Side-chain swaps in a minibinder against a GINS subunit domain-containing protein

The target was a GINS subunit domain-containing protein from unclassified Candidatus Bathyarchaeota.

Target sequence: MSSTVAHLYYETRQIALRAKKKIPAISTPGISMPGVDEGREFSTWFWVSRELVDLGLAEYSADPLSQTEWTQVHFKERLNPAGPPGPLPDDFYARAYQSFNLIKLDKDKASNLGRMRARFKEILESRIGRIARMASAEADSPTPPLQKEEEQLYEMVHHQIMAWREDLRGLGE

Starting binder sequence: SEEASRKIYEDSADMLVTLRALLRALLKAEMEGASPEIRAKIKYQLDLLTYRYEENQKWIEILEANQ

Backbone model:
Amino acid sequence: MSSTVAHLYYETRQIALRAKKKIPAISTPGISMPGVDEGREFSTWFWVSRELVDLGLAEYSADPLSQTEWTQVHFKERLNPAGPPGPLPDDFYARAYQSFNLIKLDKDKASNLGRMRARFKEILESRIGRIARMASAEADSPTPPLQKEEEQLYEMVHHQIMAWREDLRGLGE
Amino acid sequence: SEEASRKIYEDSADMLVTLRALLRALLKAEMEGASPEIRAKIKYQLDLLTYRYEENQKWIEILEANQ
């Protein structure tokens, strides 16, 4: 999955908001959003949400990844560093993408960006290491559940390593 | 072809930038009480581009399924 494809999915994933002012109805072939009264909670595509928030019509009503989820994922990735990749929360990378974008748009939370980047980098490097080790094995298919982004990485690395092994194994022929 | 696949992805990303701009224009027109004619023109362009975007998303799903 290319970074462009991942970003397209992340921008069309739903996100929770609260109307700050009455929001007019929007009806298009790809998006149908009824009018929303002030104070009402609703969900829409992330790219729509960015325009609503920028215009002051809405505010985000929940973090895409909770602080509890961030803490638990970070803690679990530090346990058993040589182990296989454990499960992540559903849609982890999409929710992380949205969380980083919310911080950049919300001036009140900008001070936490550095800490969030560091935590995510530690999680990401841990995931890469675990997936790479698993992809290098001669085992058939992975057993643990991976995120869609991680499955693509695993398949690409595993197939390349298997092809390389077959080429070199043939030297003994 | 890989070049054709790359263009579909790049076109979708470019369309999303324009979709955001059109949506912002429509929302501002609604907030400012612009004439029905102005709002209809913006909505027409938004509808047209949304349709093209969704068609590209269908092609992307097909391409990913055939990996």

Nothing was measured experimentally; all structures and binding effects were computational predictions.

Step 1. Leu19Phe + Leu23Val changed the first helix of the starting binder, which served as the initial template (the best design so far). Both leucines lay against the target's Trp47, and Leu23 also met Val48 and Glu51. The predicted outcome for engagement of the target was a loss. No reliable binding pose emerged. Phenylalanine may have crowded Trp47, or the shorter valine may have left a gap.

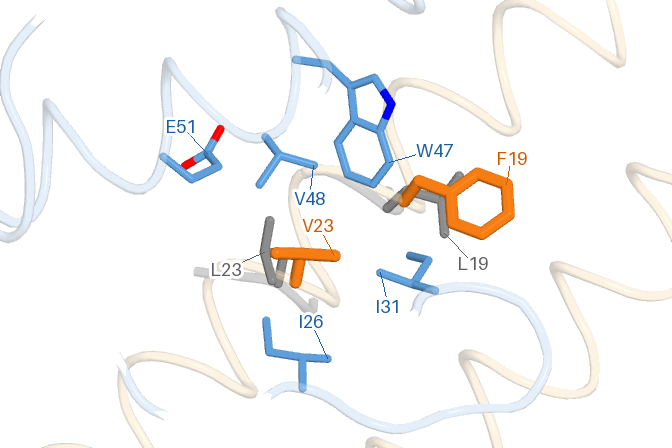
Leu19Phe + Leu23Val near target Trp47, Val48 and Glu51, with old side chains gray, new ones orange and target residues blue. Dashes in these pictures mark polar contacts in a single prediction; some don't hold up in repeat predictions, and the text doesn't count them.

Step 2. Arg20Lys + Leu23Val shortened the same leucine and replaced an arginine that rested on target Trp47 and formed a salt bridge with Glu51, close to the positive Arg50. Modelling indicated impaired binding. The complex could not be placed with confidence. Suspicion fell on the recurring valine, which favors helices less than leucine, though lysine could also have contributed.

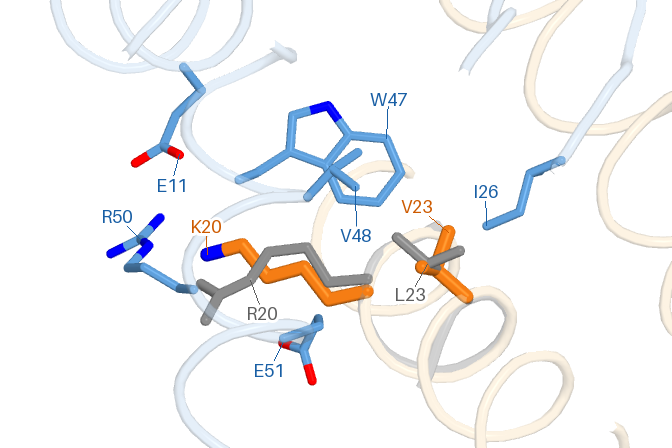
Arg20Lys + Leu23Val with target Trp47, Val48, Arg50 and Glu51.

Step 3. Arg24Trp + Glu54Tyr put an aromatic residue on each binder helix. Arg24 had made salt bridges with target Glu51 and Asp54 and touched Leu55, while Glu54 had rested on Gly30. The computed outcome was a gain in binding, and the variant became the template. Trp24 lay against Glu51 and Leu55 and hydrogen-bonded to Asp54. Tyr54 stayed on Gly30, and binder Tyr51 gained contact with target Pro29, although a few contacts elsewhere lapsed. Broader packing may have outweighed the lost salt bridges, but neither swap could be credited alone.

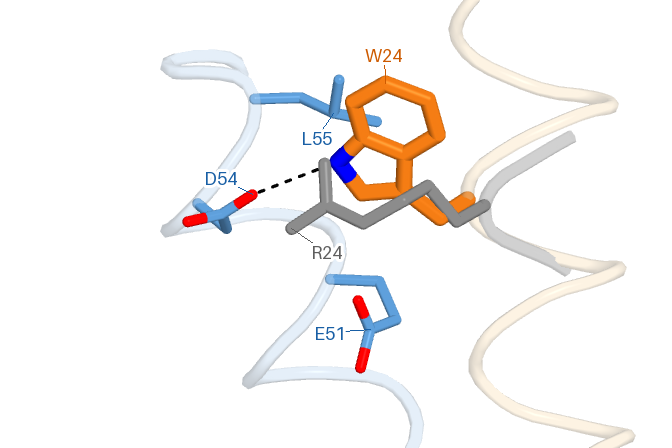
Arg24Trp beside target Glu51, Asp54 and Leu55.

Step 4. Leu16Gln + Lys43Ile replaced a first-helix leucine touching target Glu11 and Trp47, and a second-helix lysine hydrogen-bonded to the backbone of Ser27. Compared with the template, the pair was predicted to reduce affinity sharply. There was no dependable pose. Glutamine probably suited the tryptophan ring less well, and isoleucine had no side-chain donor for the hydrogen bond.

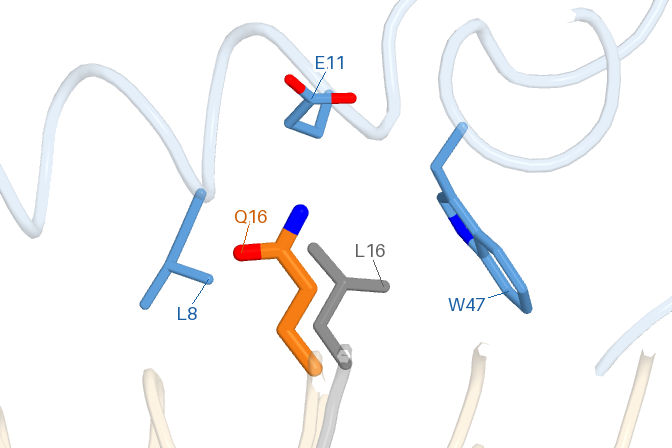
Leu16Gln beside target Leu8, Glu11 and Trp47.

Step 5. Tyr9Leu + Leu23Val trimmed the binder's Tyr9, which touched target Val5, and Leu23, which sat on Trp47, Val48 and Glu51. In the predictions, this variant performed far worse than the template. Its placement was uncertain. Valine at 23 had now accompanied losses with different partners, suggesting that the position needed more reach.

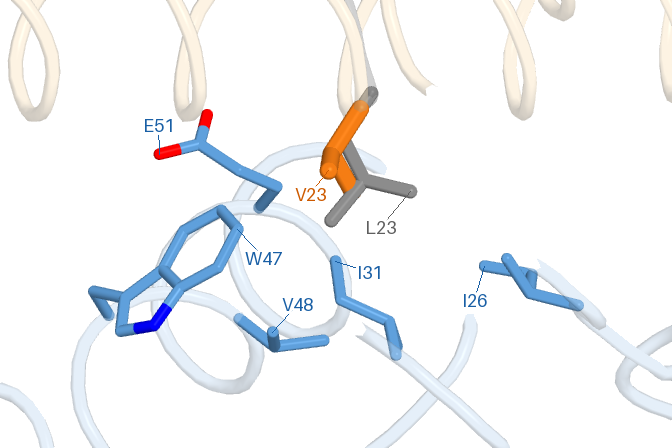
Leu23Val among target Ile26, Ile31, Trp47, Val48 and Glu51.

Step 6. Arg20Tyr + Lys43Ala removed the arginine's salt bridge to target Glu51, next to Trp47 and Arg50, and the lysine's hydrogen bond to Ser27. What the pair produced in the model was much weaker binding. No convincing complex formed. Losing a polar anchor on each helix was a plausible cause.

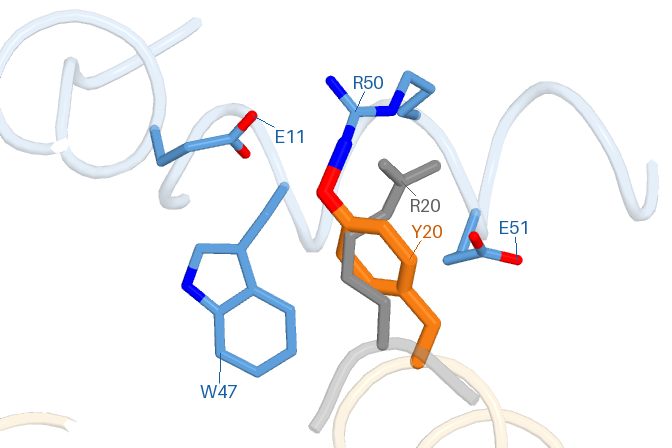
Arg20Tyr with target Glu11, Trp47, Arg50 and Glu51.

Step 7. Tyr9Val + Leu16Lys + Leu23Ile altered the first helix where it met target Val5, Glu11 and Trp47, and the patch around Val48, respectively. The predicted outcome for target engagement was a large loss. The binder had no trustworthy pose. Lysine might have paired with Glu11, but it put charge beside Trp47, and the two β-branched residues may have strained the helix.

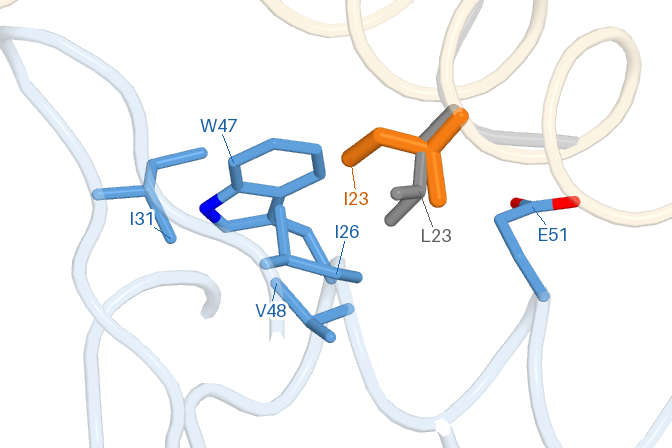
Leu23Ile, overlaid on the template's pose, near target Ile26, Trp47 and Val48.

Step 8. Glu64Phe changed a residue near the end of the binder's second helix that had touched only target Val5. Modelling showed improved binding, and the swap was carried forward. Phe64 nestled among the target's Met1, Ala6, Tyr9, Tyr10, Lys148 and Glu149. Binder Tyr9 also gained target Ser2 and Thr4, and binder Gln57 reached Thr12. The ring apparently filled a pocket of tyrosines and aliphatic side-chain stems that had been poorly suited to a carboxylate.

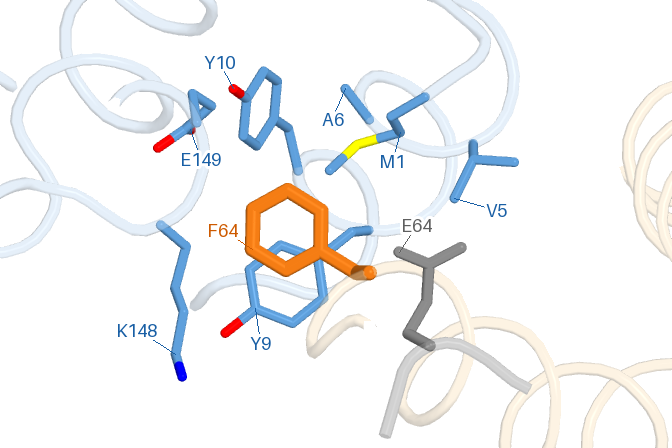
Glu64Phe, with the old binder overlaid on the new pose, among target Ala6, Tyr9, Tyr10, Lys148 and Glu149.

Step 9. Arg20Lys, now on its own, kept the charge of the binder residue that touched target Trp47 and Arg50 and paired with Glu51. The computed outcome was a loss of binding. Lys20 still met Trp47 and Glu51 and remained near the like charge of Arg50, but the salt bridge was gone, as was binder Trp24's hydrogen bond to Asp54. Arginine's longer reach and flat guanidinium group seemed to matter beyond charge alone.

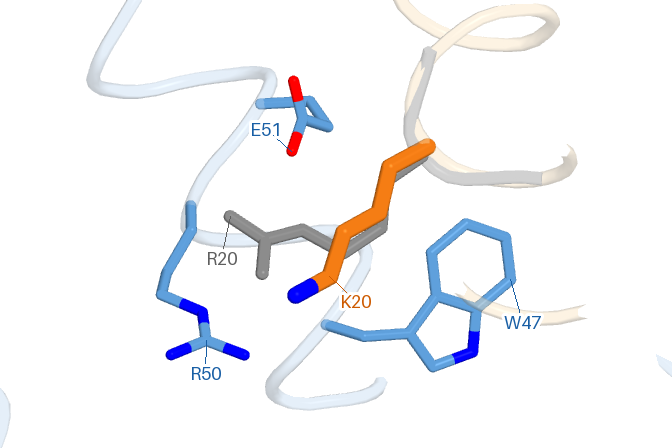
Arg20Lys beside target Trp47, Arg50 and Glu51.

Step 10. Ile60Leu + Phe64Met changed second-helix residues that lay on target Leu8 and Tyr9 and in the adjoining Tyr9/Tyr10 pocket, respectively. Relative to the template, the pair was expected to reduce affinity greatly. No pose was well supported. Both replacements were hydrophobic, so shape was the likelier problem, perhaps because flexible methionine could not stand in for a flat ring.

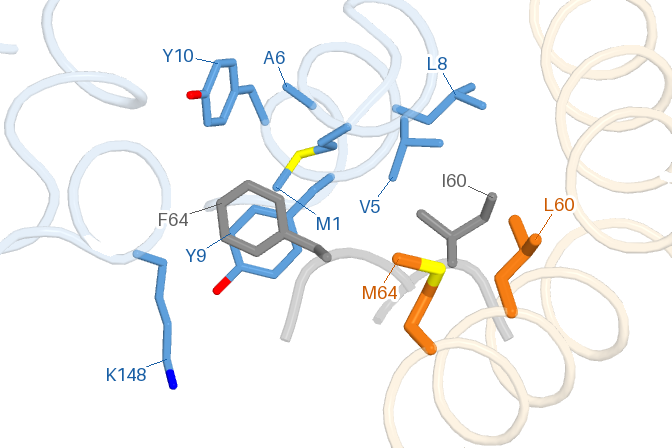
Ile60Leu + Phe64Met, overlaid on the template's pose, near target Leu8, Tyr9 and Tyr10.

Step 11. Arg20Tyr + Tyr51His + Phe64Leu replaced the binder's partners for target Glu51, Pro29 and the Tyr9/Tyr10 pocket, in that order. The variant was predicted to perform far worse than the template. Its position on the target was unresolved. Earlier steps made the missing arginine and phenylalanine likely causes, leaving the histidine's effect unknown.

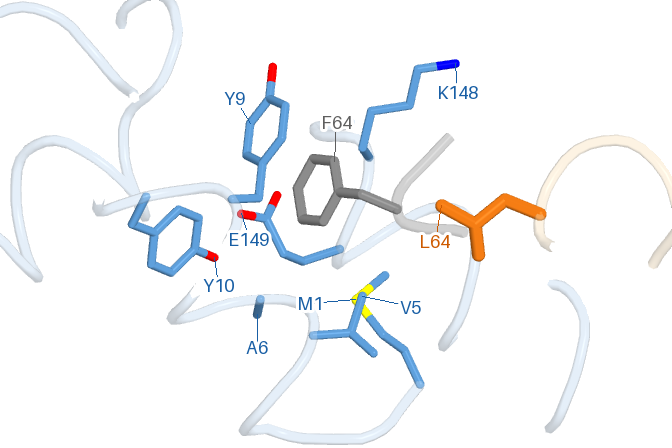
Phe64Leu, overlaid on the template's pose, near target Ala6, Tyr9, Tyr10 and Lys148.

Step 12. Arg20Lys + Trp24Arg + Met31Glu ran along the first helix. Arg20 had paired with target Glu51, Trp24 had engaged Asp54 and Leu55, and Met31 had covered Leu55 and Leu57. What these swaps produced was weaker predicted binding. Arg24 regained its salt bridges to Glu51 and Asp54, and Glu31 traded the leucines for a salt bridge with target Lys21, while Lys20 again lacked one. The new ion pairs apparently did not offset the losses, though Arg20Lys alone might have explained the result.

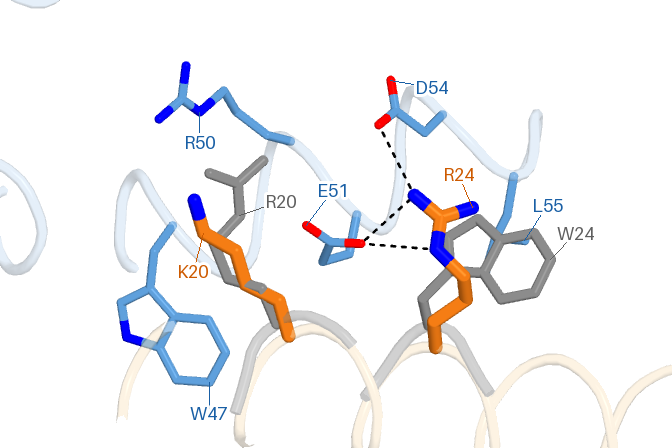
Arg20Lys + Trp24Arg with target Trp47, Arg50, Glu51, Asp54 and Leu55.

Step 13. Ala13Glu + Leu23Tyr + Leu46Phe enlarged binder residues on both helices. Ala13 had grazed target Thr4 and Leu8, Leu23 had sat on Trp47, Val48 and Glu51, and Leu46 had touched Thr28. The computed outcome was no real change in binding, so the template stayed. Tyr23 extended to Ile26, Met33 and Leu52, Glu13 met Thr4, and Phe46 remained on Thr28, which gained hydrogen bonds from binder Asp47 and Thr50. The contacts did not explain why this broader interface brought no benefit.

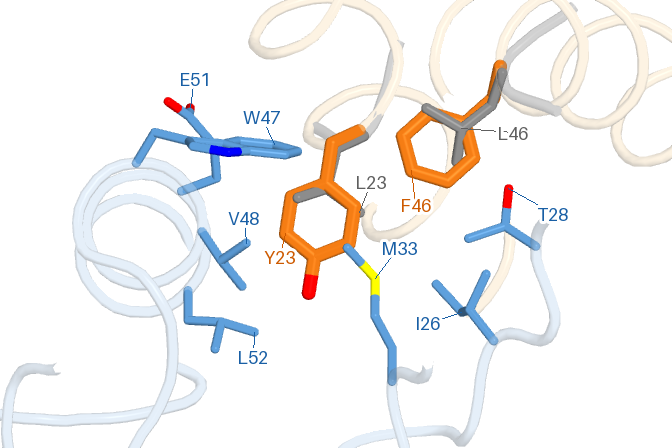
Leu23Tyr + Leu46Phe among target Ile26, Thr28, Met33, Trp47 and Leu52.

Step 14. Tyr53Thr + Phe64Leu removed two rings from the second helix. Tyr53 had only brushed target Leu8, Thr12, Trp45 and Trp47, whereas Phe64 had filled the Tyr9/Tyr10 pocket. Compared with the template, the pair was predicted to reduce affinity severely. The model settled on no clear pose. An underfilled pocket seemed the likelier cause, although Tyr53 may also have supported the binder's fold.

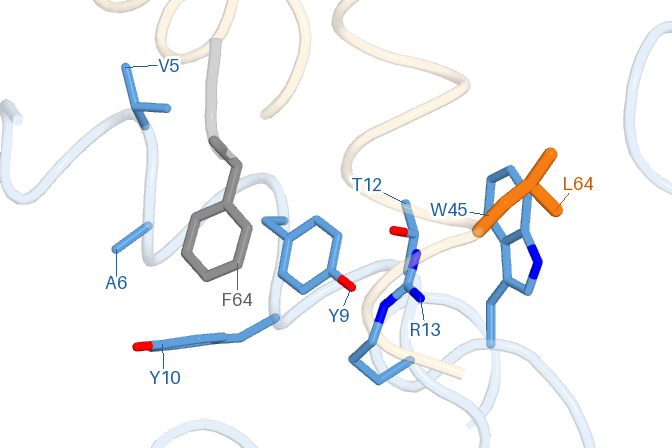
Phe64Leu, overlaid on the template's pose, near target Ala6, Tyr9 and Tyr10.

Step 15. Phe64Gln put a polar amide in place of the binder ring lodged between target Tyr9, Tyr10, Lys148 and Glu149. Modelling gave greatly impaired binding. Gln64 merely skimmed Met1 and Val5, and the supporting contacts that binder Tyr9 and Gln57 had gained in step 8 disappeared. This lone swap suggested that the ring held that whole end of the interface in place.

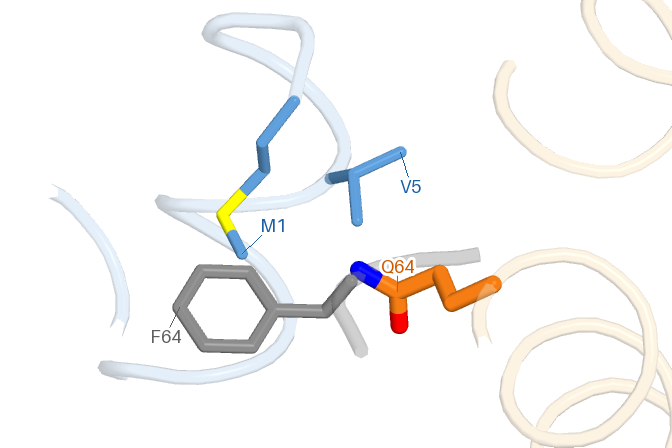
Phe64Gln, with the old binder overlaid on the new pose, beside target Met1 and Val5.

Step 16. Leu63Met + Phe64Val changed the same pocket residue and its neighbor in the binder, which had lightly touched target Val5. The variant performed far worse than the template in the predictions. Met63 made no lasting contact, Val64 reached only Met1, and binder Ile60 lost target Leu8. Valine was probably too short for the pocket, and new contacts at target Thr12 and Thr28 did not compensate.

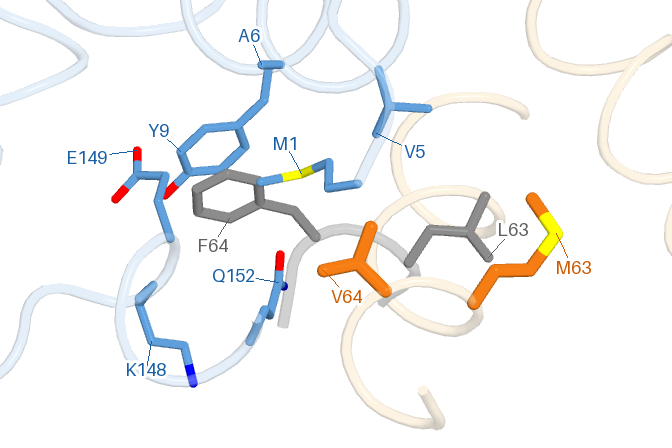
Leu63Met + Phe64Val near target Met1, Val5, Ala6 and Tyr9.

Step 17. Leu23Tyr + Trp24Lys + Leu46Phe replaced the binder's leucine on target Trp47, Val48 and Glu51, its tryptophan on Asp54 and Leu55, and its leucine on Thr28. The model produced tighter binding, and this variant became the template. Tyr23 again extended to Ile26, Met33 and Leu52, and Phe46 now met Ile26 and Trp47 as well as Thr28. Lys24 formed salt bridges with Glu51 and Asp54 while still covering Leu55. Unlike step 13, this variant had Lys24 and retained Ala13, so either difference could have let the added rings pay off.

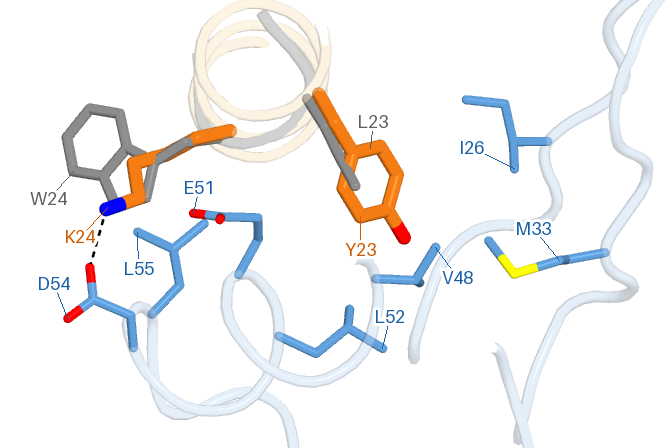
Leu23Tyr + Trp24Lys with target Ile26, Met33, Glu51, Leu52, Asp54 and Leu55.

Step 18. Tyr9Arg + Leu16Lys + Tyr54Glu introduced charges where the binder had touched target Ser2, Thr4 and Val5, Glu11 and Trp47, and Gly30, respectively. The predicted outcome for engagement of the target was a heavy loss. No credible pose remained. These mostly uncharged surfaces probably offered too little in return for burying charges, though no single swap could be blamed.

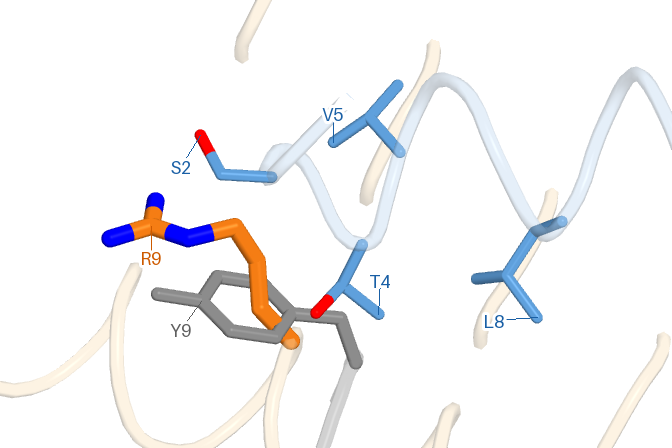
Tyr9Arg beside target Ser2, Thr4, Val5 and Leu8.

The best design came from step 17 and carried Leu23Tyr + Arg24Lys + Leu46Phe + Glu54Tyr + Glu64Phe relative to the start. It was predicted to bind far better than the starting binder, with a confidently modelled interface.

Final binder sequence: SEEASRKIYEDSADMLVTLRALYKALLKAEMEGASPEIRAKIKYQFDLLTYRYYENQKWIEILFANQ

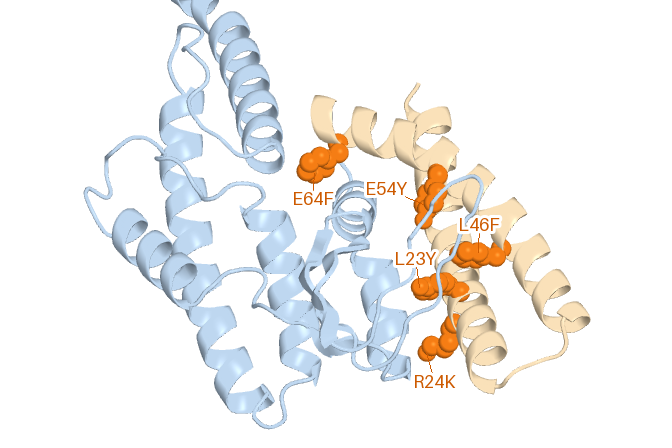
The whole final complex, with the target pale blue, the binder pale orange and side chains that differ from the start as orange spheres.

The predictions most clearly favored phenylalanine at binder position 64, in the pocket formed by target Ala6, Tyr9, Tyr10, Lys148 and Glu149. Glutamate and glutamine did worse there, as did methionine, leucine and valine in combination with other swaps. They also favored arginine over lysine at binder position 20, pairing with target Glu51 beside Trp47.

The remaining preferences rested on grouped swaps. Around target Trp47 and Ile26, the predictions favored nonpolar bulk: binder Leu16 and Leu19, leucine or tyrosine at 23, and leucine or phenylalanine at 46, with the rings present in the best design. Position 24 accepted lysine or tryptophan, each able to reach target Asp54 while covering Leu55. The best design also kept Tyr9 on the target's N-terminus, Met31 on Leu55 and Leu57, and Lys43, Tyr51 and Tyr54 along the target's Ser27–Gly30 loop. The predictions argued against β-branched residues at binder position 23, polar or charged residues at 16, removal of the Lys43 hydrogen bond and, above all, loss of the ring at 64.